# A minibinder against a bacterial DUF3223 domain-containing protein

Target sequence: MVKKPITIGPHHFSKKGDAATFLKTMLHKYDVGDKVSAGDAAVLLAALALHPDAAAKMGAGITHFSVRSADFGSKCFWVNRIDGSTEKFSYKACIRG

Starting binder: PPTLDELVALAEAGRFGALTEAMFDIVNVRLDEEDEEGLATMPGRDRAIEINAEYARLIYERTGSEEILRKIREEFMSSFD

Modelled complex:
């Protein structure tokens, strides 16, 4: 049996599906318009480092994360950058590239 | 895990956000199984797209709706940004 473990900050998952479920659960704690808590933001920063476009998503640097609507009304995490720009990013892409 | 009947019901109700999330639950199980079996031969995103297309076809066979098929494809692709 071949496992594909993943680590996101202090969280160690023996399989990627568990990491995806963890981030999905985190997302659903928030309503559209909410700022992500400091504790969860640290985890999201670690997840974002795994994103295939991590450098582009980080841009000038991130001040905080928020939850907003994405296409078709679903919730999504958003980076908020030092220069005032914002961009959505997929936690699914962080896990499954 | 979501069943095909549940996916069809969400699609017919126009609940495409919920449908996309249900489809990712299926995708994650399938990808974990393929990893555990040593069958992973392509990037996870590419494989997720293939699995989504498989279920979109099954939903289309049940609904006959090209509009539903288009919305499934559009939302799934956008949810990977």
């Amino acid at each position: 049996m071949v496992k594909k473990p993943i680590t996101i900050g202090p969280h160690h998952f023996s399989k990627k599906g568990d990491a995806a479920t963890f981030l999905k659960t985190m997302l659903h704690k928030y309503d559209v318009g909410d700022k992500v808590s400091a504790g969860d933001a640290a985890v999201l920063l670690a997840a974002l480092a795994l994103h295939p476009d991590a450098a582009a998503k980080m841009g000038a640097g991130i001040t905080h994360f928020s939850v907003r609507s994405a296409d078709f009304g679903s919730k999504c995490f958003w980076v908020n950058r030092i220069d005032g720009s914002t961009e959505k990013f997929s936690y699914k892409a962080c896990i499954r590239g | 895990p979501p069943t095909l009947d549940e996916l069809v019901a969400l699609a017919e109700a126009g609940r495409f956000g919920a449908l996309t999330e249900a489809m990712f639950d299926i995708v994650n199980v399938r990808l974990d199984e393929e990893d555990e079996e040593g069958l992973a031969t392509m990037p996870g995103r590419d494989r997720a797209i293939e699995i989504n297309a498989e279920y979109a076809r099954l939903i289309y066979e049940r609904t006959g709706s090209e509009e539903i098929l288009r919305k499934i494809r559009e939302e799934f692709m956008s949810s990977f940004d």

Nothing here was measured; every structure and every effect on binding is a computed prediction.

## Binder helix 2 and the target's Lys15

The first mutation, binder Asp32 to Pro, made the predicted hold on the target far looser. Asp32 had rested against the target's Lys15, hydrogen-bonded to its Gly17 backbone and formed a salt bridge with its Arg96. Proline can make neither polar contact and tends to distort a helix, which may be why the mutant could not be placed reliably. The starting design remained the baseline.

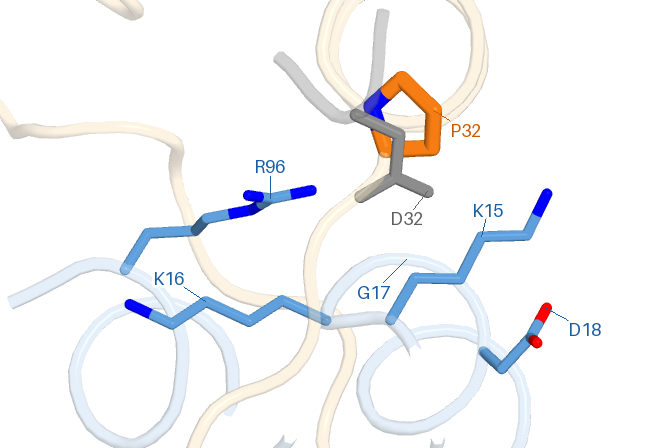
Binder Asp32 to Pro, overlaid on the earlier pose, with the old side chain gray, the new one orange, and target residues including Lys15, Gly17 and Arg96 blue. These views use one predicted model apiece and draw its polar contacts as dashes; the discussion ignores those that don't recur across predictions.

Changing binder Glu36 to Trp seemed to hurt predicted binding badly. The glutamate had only grazed the target's Met1, Val2 and Lys15, yet the mutant had no dependable docked position. Such slight contacts do not explain the loss, though the added bulk or missing charge may have mattered.

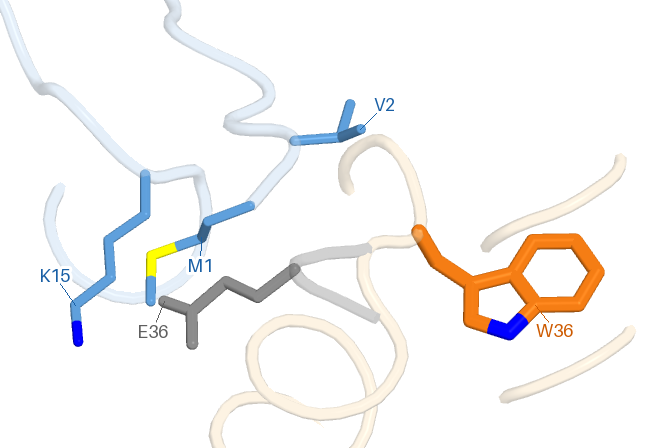
Binder Glu36 to Trp, overlaid on the earlier pose beside target Met1, Val2 and Lys15.

Given binder Asp32 to Ser and Ser79 to Asn, the model expected greatly diminished binding and offered no convincing complex. Serine lacks the charge to pair with target Arg96, but Ser79, on helix 4, had made a backbone hydrogen bond to target Ser90, so either mutation could have contributed.

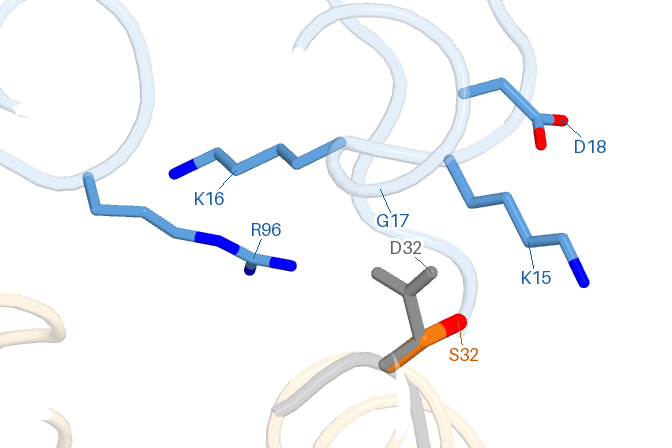
Binder Asp32 to Ser, overlaid on the earlier pose near target Lys15, Gly17 and Arg96.

## Around the target's Arg96

For Gly44 to Asp, on binder helix 3, the prediction was that binding went up. Glycine had only brushed target Arg96, whereas aspartate lay against it and formed salt bridges with both it and target Lys16. Binder Asp35 gave up its own bridge to Arg96, but a carboxylate serving two basic residues was apparently the better trade. This mutant became the baseline.

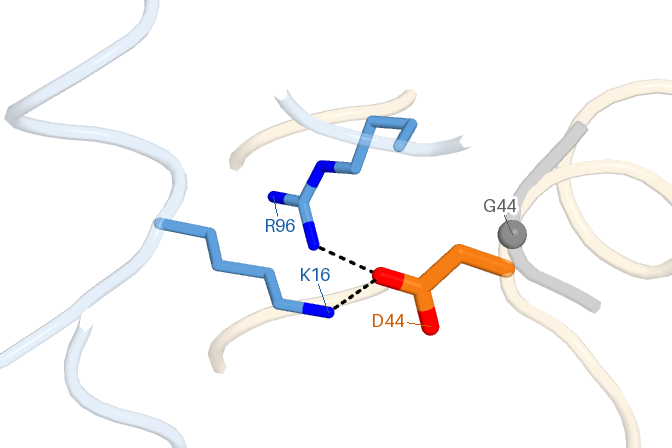
Binder Gly44 to Asp, with target Lys16 and Arg96.

Predicted binding after binder Phe24 to Ile and Asp32 to Gln was much weaker, with no trustworthy placement. The Phe24 ring had lain along target Lys92 and Arg96. Isoleucine offers no such flat face, and glutamine removes the charge at position 32, but the two effects could not be separated.

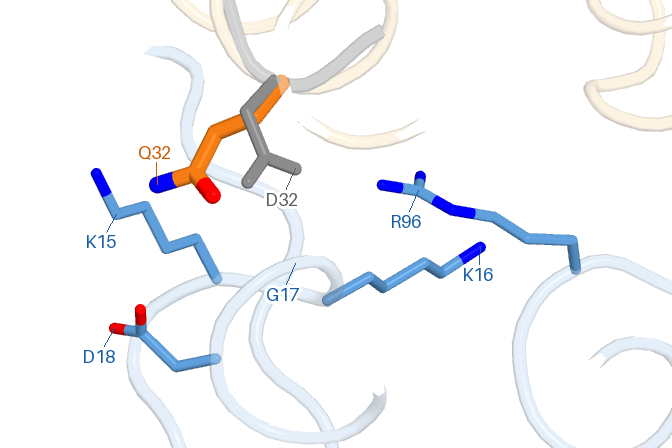
Binder Asp32 to Gln, overlaid on the earlier pose near target Lys15, Gly17 and Arg96.

Together, binder Asp32 to Trp, Glu74 to Leu, Ser79 to Asp and Asp81 to Ser appeared to impair modelled binding severely, leaving the docking uncertain. They altered both ends of the interface, replacing the acids that had paired with target Arg96 (Asp32) and Lys88 (Asp81), so no single mutation can be blamed.

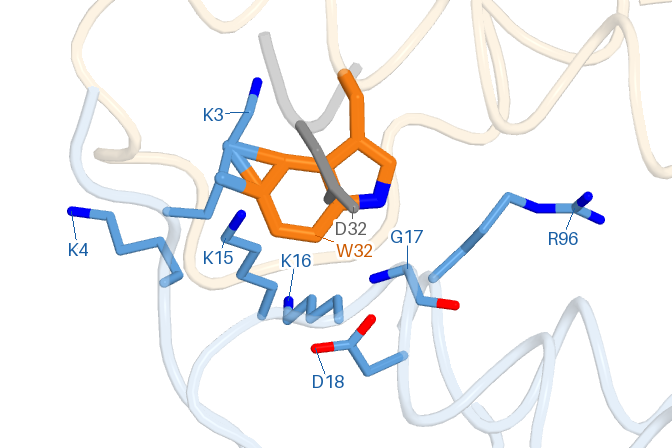
Binder Asp32 to Trp, with target residues including Lys4, Lys15 and Arg96.

With binder Phe24 to Trp and Asn28 to Met, the predicted hold was neither appreciably tighter nor looser. Tryptophan kept the ring contacts with target Lys92 and Arg96. Methionine stayed against target Gly17 and traded a hydrogen bond to Arg96 for packing against that residue and target Ala20. Gains and losses elsewhere may also have cancelled, and neither mutation was kept.

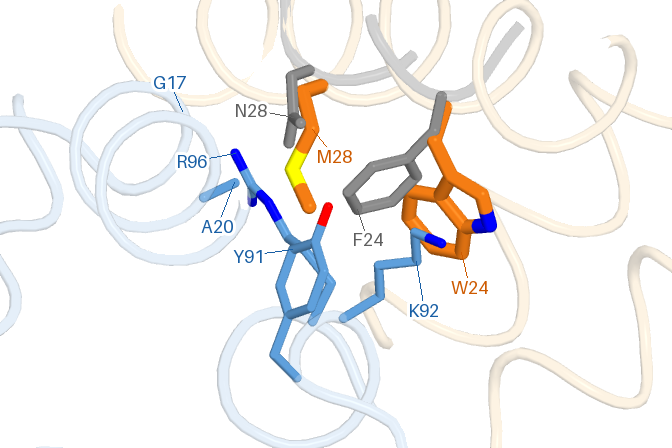
Binder Asn28 to Met and Phe24 to Trp, with target Gly17, Ala20, Tyr91, Lys92 and Arg96.

Binder Asp32 to His, on its own, seemed to hurt predicted binding greatly, and no credible complex emerged. Histidine fits a helix far more easily than proline, so this pointed to a need for the small carboxylate itself between the target's Gly17 backbone and Arg96.

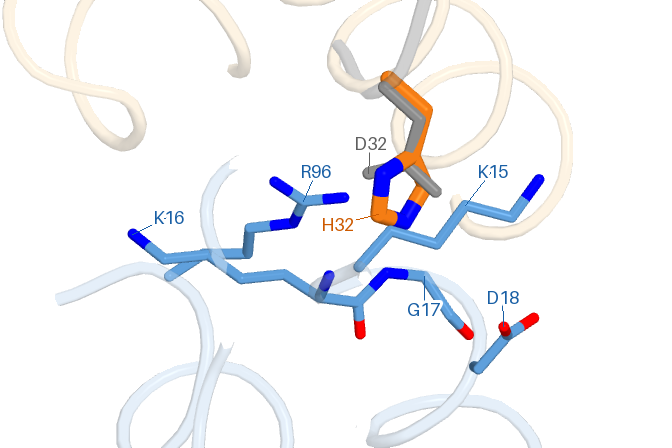
Binder Asp32 to His, overlaid on the earlier pose near target Lys15, Gly17 and Arg96.

Given binder Asp44 to Ser, the model expected sharply diminished binding. The salt bridges to target Lys16 and Arg96 vanished, and serine hardly reached the arginine. A small polar group was apparently no substitute for a negative charge here, and Asp44 stayed.

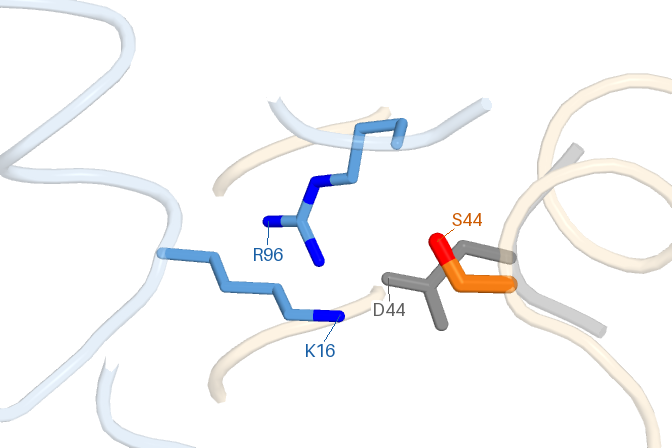
Binder Asp44 to Ser, with target Lys16 and Arg96.

## The binder's tail and the target's Phe72

The computed call for binder Glu75 to Ala with Asp81 to Gln was that binding went up markedly. Asp81 had paired with target Lys88 but also sat near the like-charged target Asp71. Glutamine still leaned on Lys88 and kept the backbone hydrogen bonds to target His51 and Lys57. Ala75 remained against target Phe72, which gained binder Phe16 as a neighbour and lost Ser78. Shedding negative charge near Asp71 plausibly outweighed the lost bridge, though neither mutation was tested alone. Both entered the baseline.

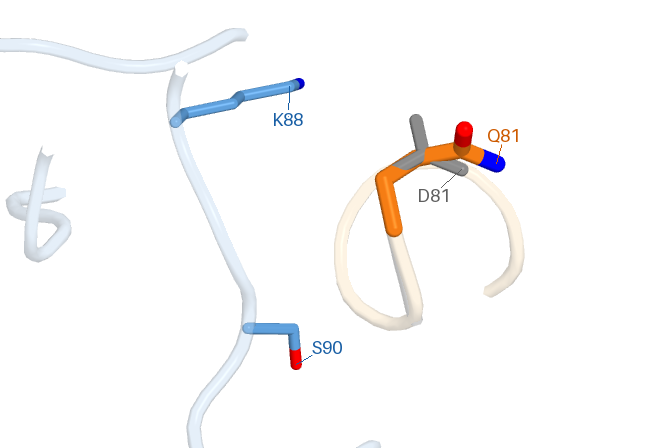
Binder Asp81 to Gln, with target Lys88 and Ser90.

Modelled binding after binder Phe16 to Tyr, Gly17 to Leu, Asp32 to His and Ser78 to Glu was far weaker, without a reliable pose. The first two residues had bordered target Phe72, and Ser78 had hydrogen-bonded to target Asp71. Since His32 alone had already been so damaging, this said little about the other three.

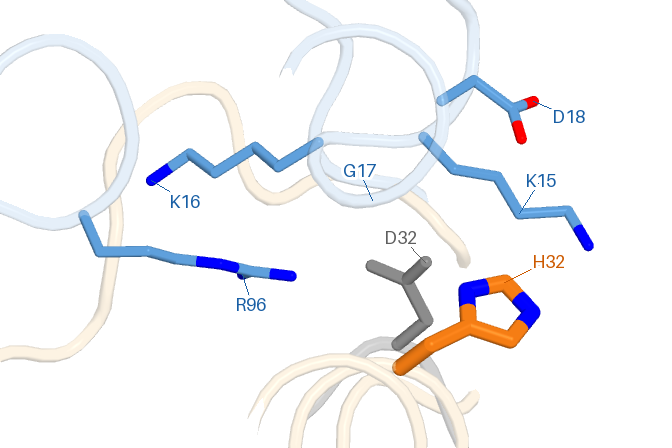
Binder Asp32 to His in this mutant, overlaid on the earlier pose near target Lys15, Gly17 and Arg96.

Binder Phe16 to Met with Gly17 to Asn appeared to impair predicted binding. Asparagine gained a hydrogen bond to the target's Phe72 backbone and touched its Ser74, but methionine found no lasting partner, and binder Phe24 came off target Arg96. Losing the aromatic contact between Phe16 and Phe72 may have cost more than the asparagine returned.

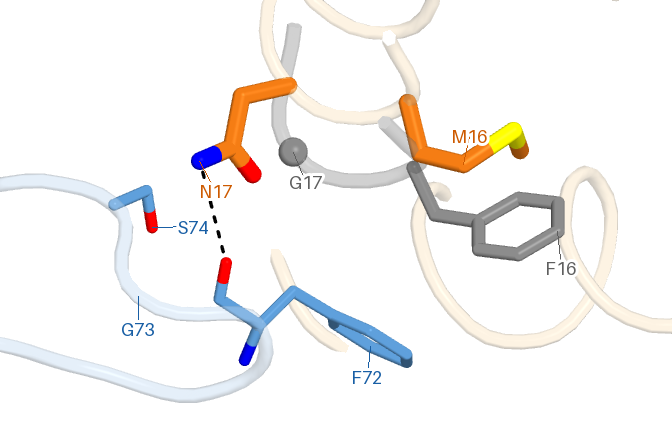
Binder Gly17 to Asn and Phe16 to Met, with target Phe72, Gly73 and Ser74.

The next mutant combined binder Gly17 to Trp, Asn28 to Asp, Ala40 to Gln and Glu74 to Met, and its predicted hold was far looser. Trp17 met target Ser74, Asp28 formed a salt bridge with target Arg96, and the other two positions kept their contacts. However, binder Phe16, Phe24 and Asp35 lost their respective interactions with target Phe72, Arg96 and Lys4. Perhaps the tryptophan shifted helix 2; either way, another acid on Arg96 did not rescue the combination.

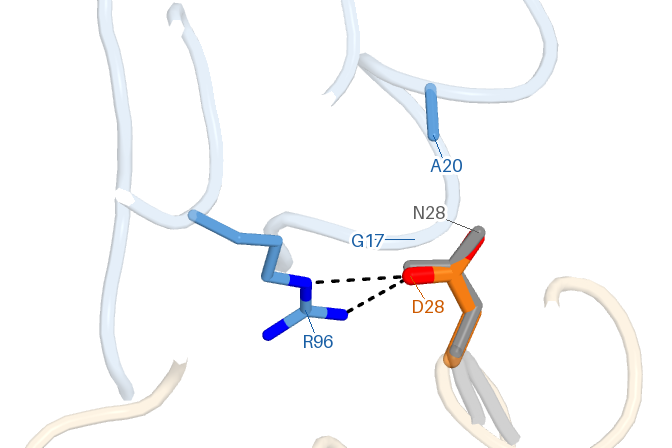
Binder Asn28 to Asp, with target Gly17, Ala20 and Arg96.

The combination of binder Phe24 to Trp, Ala40 to Gly, Phe80 to Ser and Gln81 to Ser seemed to help predicted binding. Trp24 lay against target Lys92 but no longer Arg96, and Gly40, in a loop, made no steady contact. Ser80 surrendered the packing against target Lys92, Ala93 and Arg96, while Ser81 kept only the backbone hydrogen bonds. Binder Ser78 gained a backbone hydrogen bond to target Lys88, possibly because a slimmer tail settled differently, but with so much packing lost the contacts explain the gain poorly. All four mutations entered the baseline.

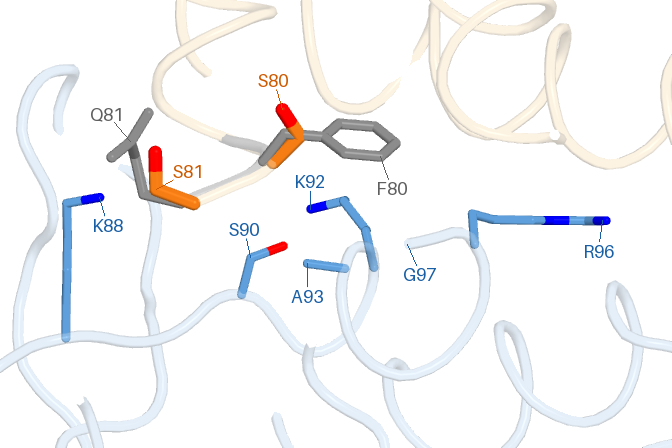
Binder Gln81 to Ser and Phe80 to Ser, with target residues including Lys88, Ser90, Lys92 and Ala93.

## Along binder helix 2

Given binder Asp25 to Glu, the model expected essentially unaltered binding. The longer side chain lost the salt bridge to target Lys24 and found no steady replacement, suggesting that this bridge contributed little. The baseline kept Asp25.

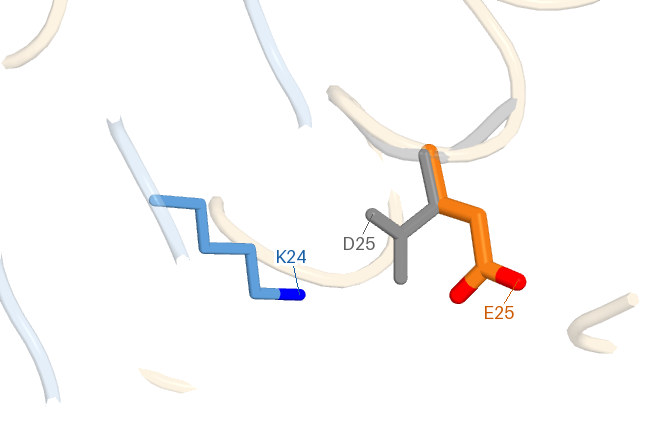
Binder Asp25 to Glu, with target Lys24.

For binder Gly17 to Ile, the prediction was that binding went down. In this baseline the glycine made a backbone hydrogen bond to target Ser74. Isoleucine instead pressed against target Phe72, Gly73 and Ser74, while binder Phe16 left Phe72 and binder Ser78 lost its bond to target Lys88. A side chain here probably obstructed the helix's close approach.

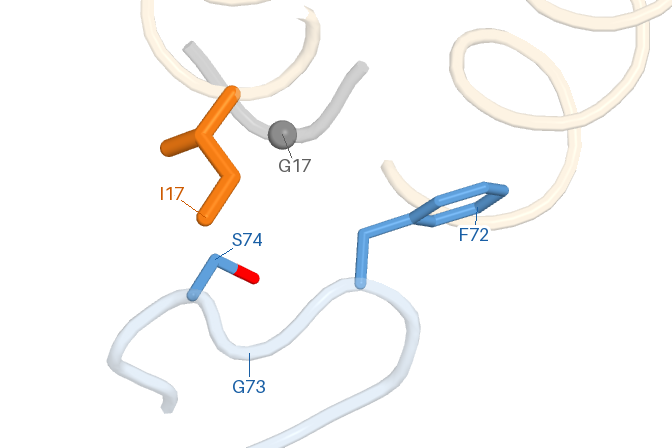
Binder Gly17 to Ile, with target Phe72, Gly73 and Ser74.

Computed binding after binder Asn28 to Tyr, Asp32 to Tyr, Asp35 to Trp and Glu36 to Phe was much weaker, and the binder could not be confidently positioned. Bulky aromatics had replaced a polar, acidic stripe facing target Lys4, Lys15 and Arg96, presumably spoiling the match in both charge and shape.

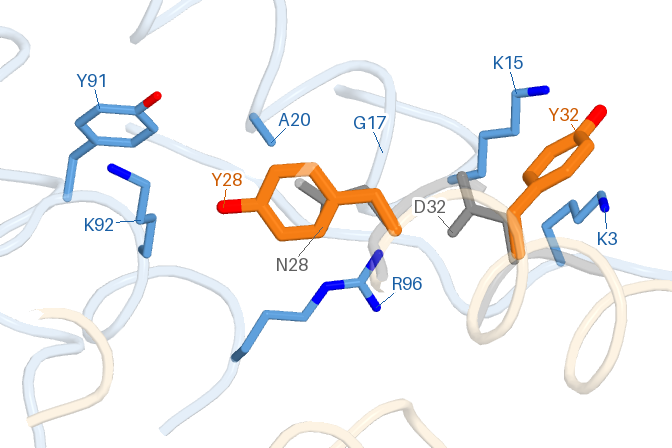
Binder Asp32 to Tyr and Asn28 to Tyr, overlaid on the earlier pose near target Lys15, Gly17, Lys92 and Arg96.

Binder Asp32 to Ala appeared to impair predicted binding severely, leaving no dependable pose. Alanine is small and favors helices, so neither crowding nor distortion is a likely cause. The simplest reading is that the carboxylate's bonds to target Gly17 and Arg96 were needed.

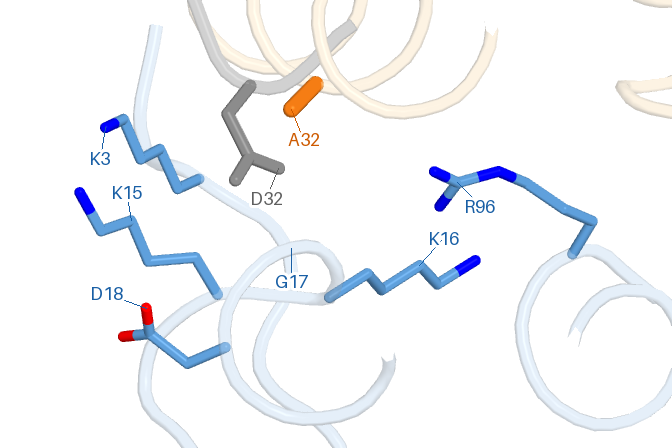
Binder Asp32 to Ala, with target residues including Lys15, Gly17 and Arg96.

## The whole interface

The best design carried Phe24 to Trp, Ala40 to Gly, Gly44 to Asp, Glu75 to Ala, Phe80 to Ser and Asp81 to Ser. It had a confidently modelled interface and was predicted to bind far better than the start.

Final binder: PPTLDELVALAEAGRFGALTEAMWDIVNVRLDEEDEEGLGTMPDRDRAIEINAEYARLIYERTGSEEILRKIREAFMSSSS

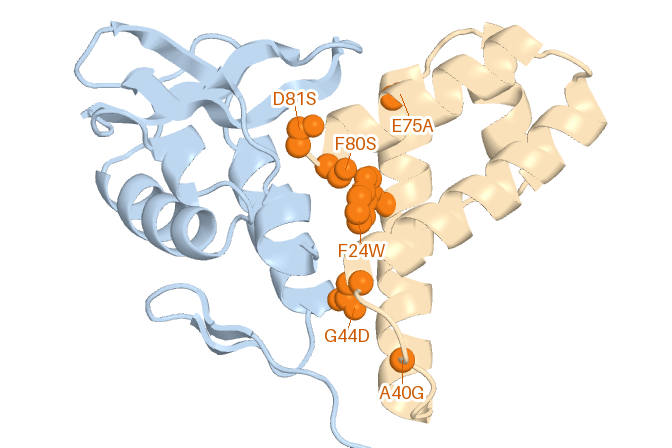
The final complex, with the target pale blue, the binder pale orange and side chains that differ from the start as orange spheres.

Above all, the predictions favor aspartates at binder positions 32 and 44, both pairing with target Arg96, with the first also bonding to the target's Gly17 backbone and the second to its Lys16. Every mutant that replaced either fared far worse. Nearby, they favor keeping binder Glu36 over tryptophan and are compatible with either Phe or Trp at position 24, against target Lys92. The salt bridge from binder Asp25 seems dispensable.

Around target Phe72, the predictions favor Phe16 and Gly17 on the binder, and a helix 4 and tail that make backbone hydrogen bonds to target His51, Lys57, Lys88 and Ser90. Small neutral residues at binder positions 75, 80 and 81 did well, though only in combination. The things to avoid are a side chain at binder position 17, large aromatics in the acidic stripe of helix 2 and, probably, negative charge beside target Asp71.